User: The target is an RCK N-terminal domain-containing protein from Haladaptatus, possibly just one domain of it, and the binder is a nanobody.

Target sequence: MSQPWKDTINDARQTGNPDTCIIGGDYVGHEIANRLVNKGVSVALVDTMPPSDPPPELTVHCGASLGLTELRRVNIHEGTTILSVCPEDGVNLLMAQLARTQFGVDRVIARVNDPRRVTAFKDLNIETVDAAAALGRLITERW

Starting nanobody: EVQLVESGGGVVQPGGSLRLSCVASRISISGIFFAWYRQTPGNQRDWLATILDSGTAFYADSVKGRFTVSRDNAKNTVYLQMNSLRPEDTALYYCRDFDDDYWGQGTLVTVSS

Where do they meet?

Reply: At a helical site on the target that mixes nonpolar residues, including Gly90, Leu93, Leu94, Ala120 and Leu124, with the charged Asp89, Arg116, Arg117 and Asp123. Every structure and outcome here is a computed prediction, not a laboratory measurement. Numbering is sequential along each chain and follows no antibody scheme. Each step mutates the parent sequence, meaning the best design so far, and is compared with it.

User: The binder's Phe33, in CDR1, rests against the target's Asp89, Gly90 and Arg117. Is leucine in place of Phe33 an upgrade?

Reply: No, it is predicted to be a large downgrade. No reliable bound arrangement emerges, so there are no new contacts to inspect. Leucine is still hydrophobic, but it may lack the breadth of an aromatic ring.

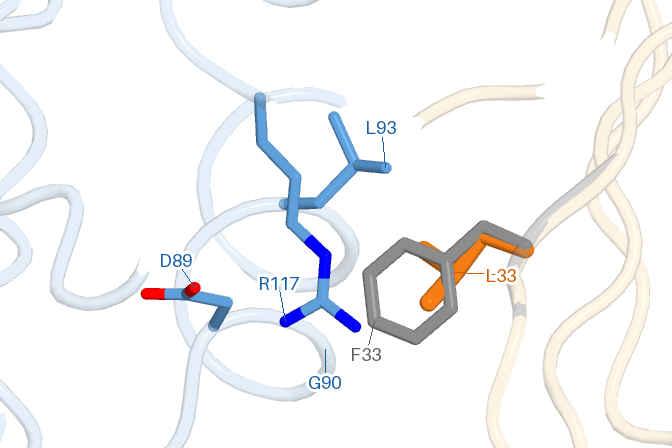
Leucine (orange) in place of Phe33 (gray), overlaid on the parent's pose, with target residues Asp89, Gly90, Leu93 and Arg117 in blue. Throughout, dashed lines are the polar contacts of just the one model drawn; a bond that most other predictions lack is treated as absent in the text.

User: In CDR3, Asp99 forms salt bridges with the target's Arg116 and Arg117, though it also lies near the target's like-charged Asp114. Tighter or looser binding with serine in place of Asp99?

Reply: Much looser, by prediction, and the nanobody's placement becomes uncertain. Losing the attraction to the arginines probably outweighs any relief from repulsion.

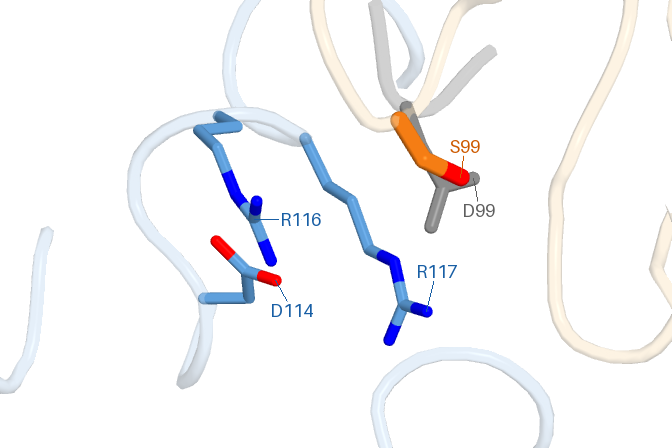
Serine in place of Asp99, with target residues Asp114, Arg116 and Arg117.

User: Leu52, in CDR2, sits against the target's Gly90. With glycine in place of Leu52, would binding suffer?

Reply: Yes, predicted binding would suffer badly, with no well-defined complex. A target glycine leaves the helix backbone open to close packing, and removing the binder's side chain presumably uncovers that patch.

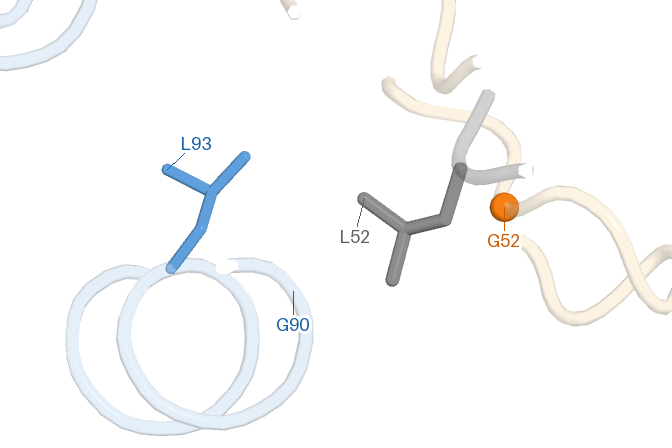
Glycine in place of Leu52, with target residues Gly90 and Leu93.

User: Back to the ring lying on the target's Asp89, Gly90 and Arg117. Does the variant with asparagine in place of Phe33 bind more tightly than the parent sequence?

Reply: No; modelled binding is far weaker, and the contacts are too uncertain to describe. A small polar amide is probably a poor substitute for a broad packing surface.

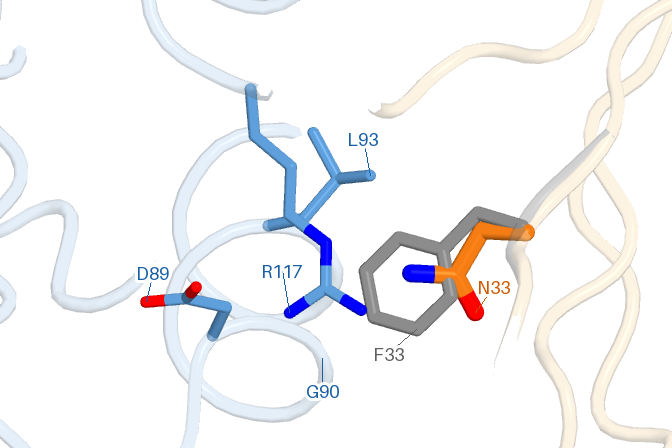
Asparagine in place of Phe33, overlaid on the parent's pose beside target residues Asp89, Gly90, Leu93 and Arg117.

User: What's lysine in place of Leu52, the residue covering the target's Gly90, likely to do to binding?

Reply: Likely diminish it greatly, as predicted here, with no dependable fit. Lysine has length, but it trades a branched hydrocarbon for a flexible, charged chain, which may not suit this nonpolar stretch.

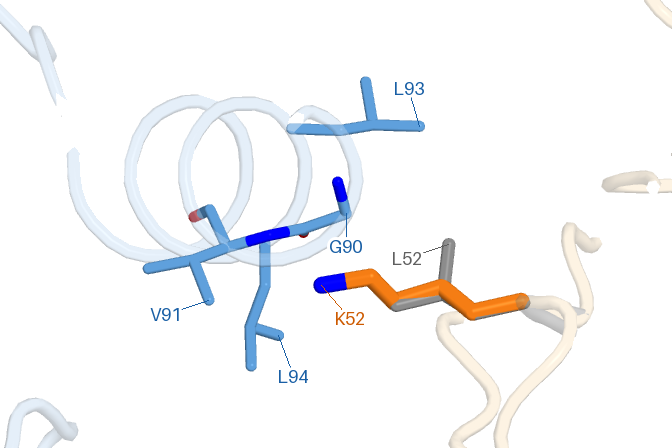
Lysine in place of Leu52, superimposed on the parent's pose near target residues Gly90, Val91, Leu93 and Leu94.

User: Arg96, in CDR3, touches the target's Ala120 and makes a salt bridge with its Asp123. Briefly: leucine in place of Arg96, and binding?

Reply: Impairs it severely in the prediction, which offers no trustworthy geometry. Leucine cannot pair with the target's carboxylate, a plausible cause of the loss.

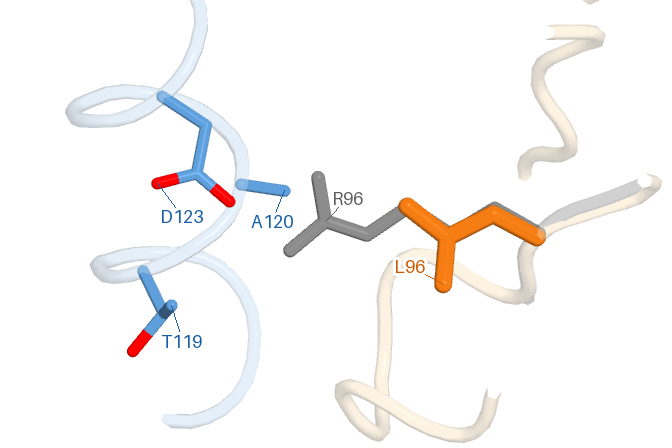
Leucine in place of Arg96, overlaid on the parent's pose with target residues Thr119, Ala120 and Asp123.

User: Is valine in place of Phe33 an upgrade, where the ring meets the target's Asp89, Gly90 and Arg117?

Reply: No, a steep predicted downgrade, leaving the binding mode unresolved. Valine branches close to the backbone and probably cannot reach the surface that phenylalanine covers.

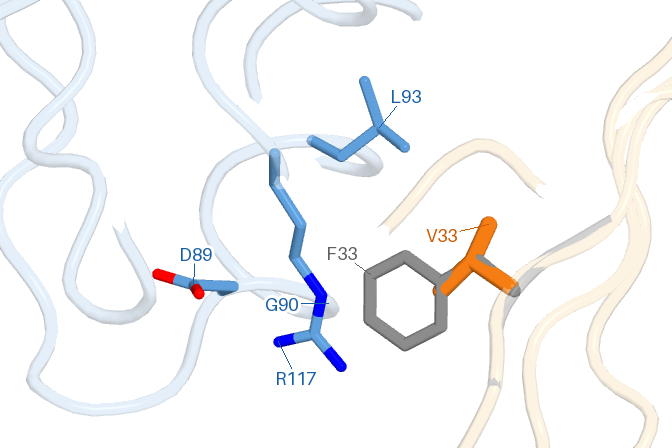
Valine in place of Phe33, set on the parent's pose with target residues Asp89, Gly90, Leu93 and Arg117.

User: Phe98, in CDR3, contacts the target's Leu93, Ala120 and Leu124. Tighter or looser with leucine in place of Phe98?

Reply: Tighter, by prediction, and this variant becomes the parent sequence. The nanobody shifts, and its Leu98 lies against the target's Thr119 and Ala120. Framework residues Tyr37 and Trp47 gain contact with the target's Asp123, Tyr37 also forming a hydrogen bond to it. Meanwhile, the binder's Phe33 leaves the target's Asp89 and Gly90, and the binder's Arg96 leaves the target's Ala120. The smaller side chain may let the framework settle closer, repaying those losses.

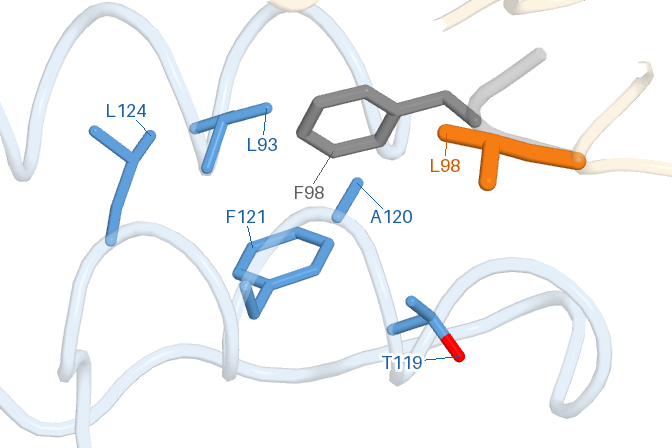
Leucine in place of Phe98, with target residues Leu93, Thr119, Ala120, Phe121 and Leu124.

User: The binder's Asp99 now has a backbone hydrogen bond with the target's Arg116 and a salt bridge with its Arg117. With leucine in place of Asp99, would binding suffer?

Reply: Yes, it is expected to suffer heavily, and no convincing complex appears. As with serine, the likely problem is the missing negative charge beside the arginines.

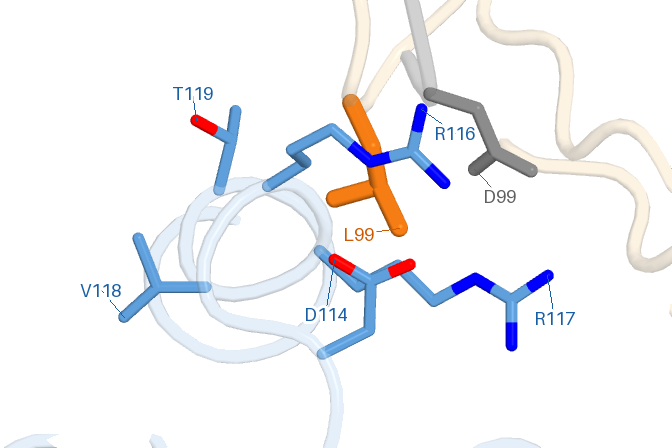
Leucine in place of Asp99, overlaid on the parent's pose near target residues Asp114, Arg116, Arg117, Val118 and Thr119.

User: The binder's Phe33 now leans only on the target's Arg117. Does aspartate in place of Phe33 give tighter binding than the parent sequence?

Reply: No; computed binding is much weaker, with no clear docking position. Aspartate could in principle pair with arginine, but that possibility apparently cannot make up for losing the ring.

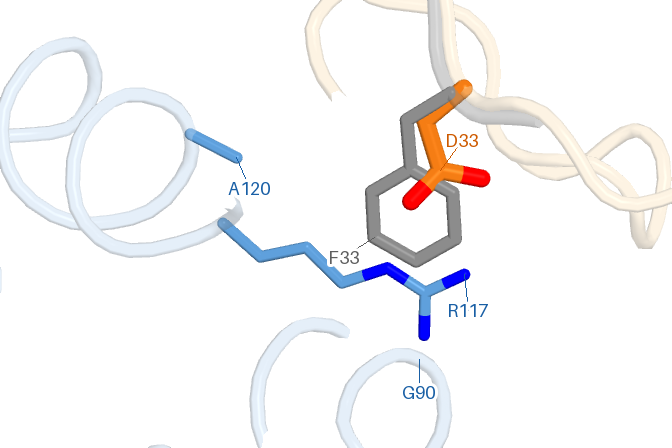
Aspartate in place of Phe33, superimposed on the parent's pose with target residues Gly90, Arg117 and Ala120.

User: Thr56, in CDR2, only grazes the target's Leu94. What's isoleucine in place of Thr56 likely to do to binding?

Reply: Likely enhance it, according to the prediction, so the mutation joins Leu98 in the parent sequence. Ile56 now nestles against the target's Leu94. It keeps threonine's branching while replacing the hydroxyl with a longer hydrocarbon arm, which probably suits a leucine neighbour better.

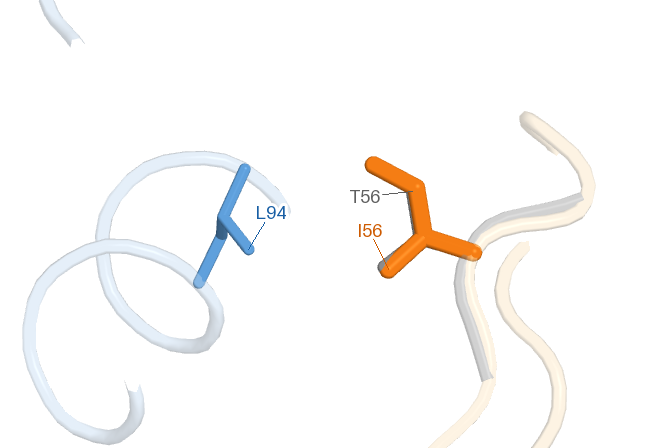
Isoleucine in place of Thr56, with target residue Leu94.

User: Briefly: glutamine in place of Phe33, which still touches the target's Arg117, and binding?

Reply: Impairs it sharply, as modelled, and the interface is left undefined. Glutamine reaches farther than asparagine, but a flexible polar chain seems no better at standing in for the ring.

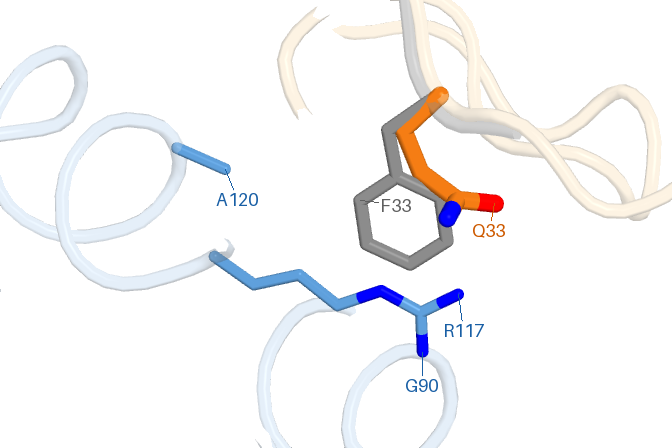
Glutamine in place of Phe33, overlaid on the parent's pose with target residues Gly90, Arg117 and Ala120.

User: Is glutamate in place of Asp99 an upgrade, given the aspartate's backbone hydrogen bond with the target's Arg116 and salt bridge with its Arg117?

Reply: No, more of a predicted sidegrade, so the parent sequence keeps Asp99. Glu99 lies against both arginines and forms salt bridges with them, but it also approaches the target's negative Asp114. Attraction and repulsion may offset each other. Alongside serine and leucine, this suggests that charge matters more here than exact length.

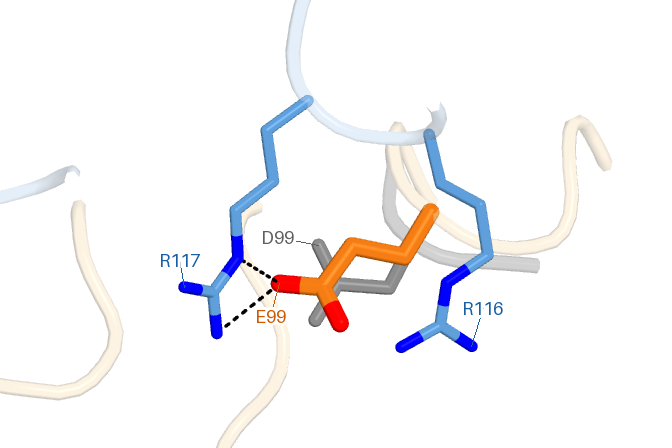
Glutamate in place of Asp99, with target residues Arg116 and Arg117.

User: Phe58, in CDR2, fits against the target's Leu93, Leu94, Gln97 and Leu124. With alanine in place of Phe58, would binding suffer?

Reply: Yes, predicted binding would suffer greatly, and the nanobody cannot be placed with any assurance. A methyl group probably leaves most of this leucine-rich patch uncovered.

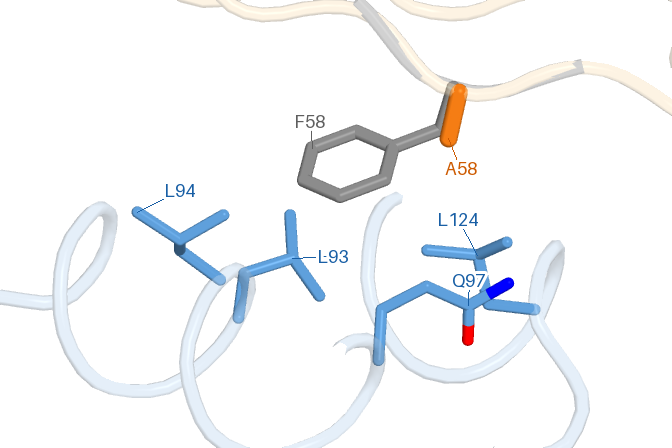
Alanine in place of Phe58, set on the parent's pose with target residues Leu93, Leu94, Gln97 and Leu124.

User: And with tryptophan in place of Phe33, whose partner on the target remains Arg117, would binding suffer?

Reply: No, binding is actually predicted to improve, and the mutation is carried forward. Trp33 spreads across the target's Asp89, Gly90, Leu93, Arg117, Ala120 and Phe121. The binder's Leu98 loses contact with the target's Ala120, and the binder's Asp100 loses its salt bridge to the target's Arg116. The larger ring system probably fills enough space to outweigh these costs, consistent with the poor showing of every smaller replacement.

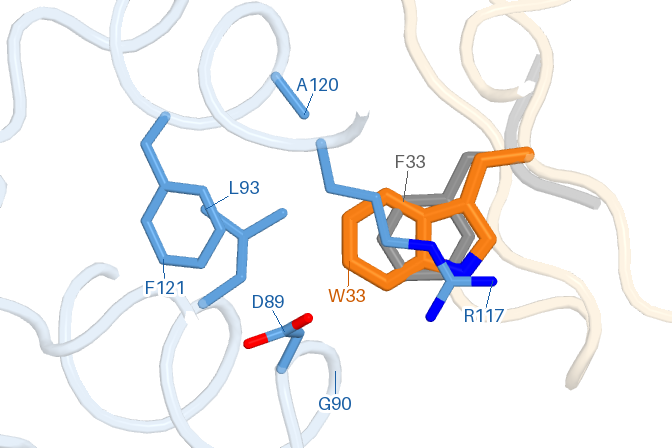
Tryptophan in place of Phe33, with target residues Asp89, Gly90, Leu93, Arg117, Ala120 and Phe121.

User: Which design comes out best overall?

Reply: The one with leucine in place of Phe98, isoleucine in place of Thr56 and tryptophan in place of Phe33. It is predicted to be far better than the starting nanobody, and its interface is modelled with confidence.

Final sequence: EVQLVESGGGVVQPGGSLRLSCVASRISISGIWFAWYRQTPGNQRDWLATILDSGIAFYADSVKGRFTVSRDNAKNTVYLQMNSLRPEDTALYYCRDLDDDYWGQGTLVTVSS

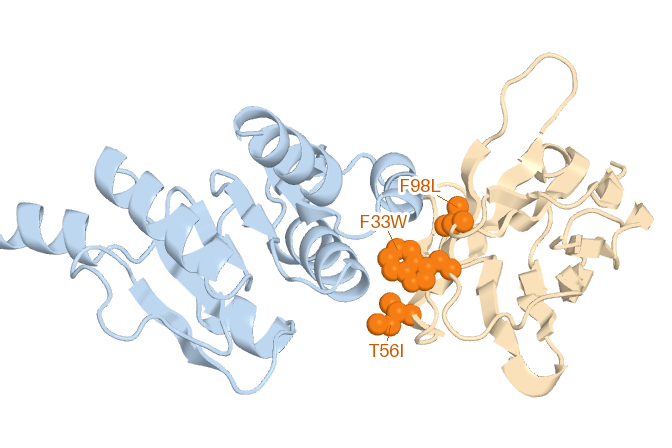
The whole final complex, with the target in pale blue, the binder in pale orange and its changed side chains, Trp33, Ile56 and Leu98, as orange spheres.

User: So what does this target want from a binder?

Reply: The predictions favor well-fitted nonpolar packing supported by complementary charges. On the binder, that means a large aromatic at position 33, phenylalanine at 58 over the target's leucines, leucine at 52 over the target's Gly90, and isoleucine at 56 beside the target's Leu94. Bulk does not always help: at 98, leucine is preferred to phenylalanine, perhaps because it lets framework residues Tyr37 and Trp47 reach the target's Asp123.

They also favor an acidic side chain at binder position 99, facing the target's Arg116 and Arg117, and keeping the binder's Arg96, though that rests on a single substitution in the starting design. What to avoid is a smaller, nonaromatic residue at 33, glycine or lysine at 52, trimming 58 to alanine, and removing the charge at 96 or 99.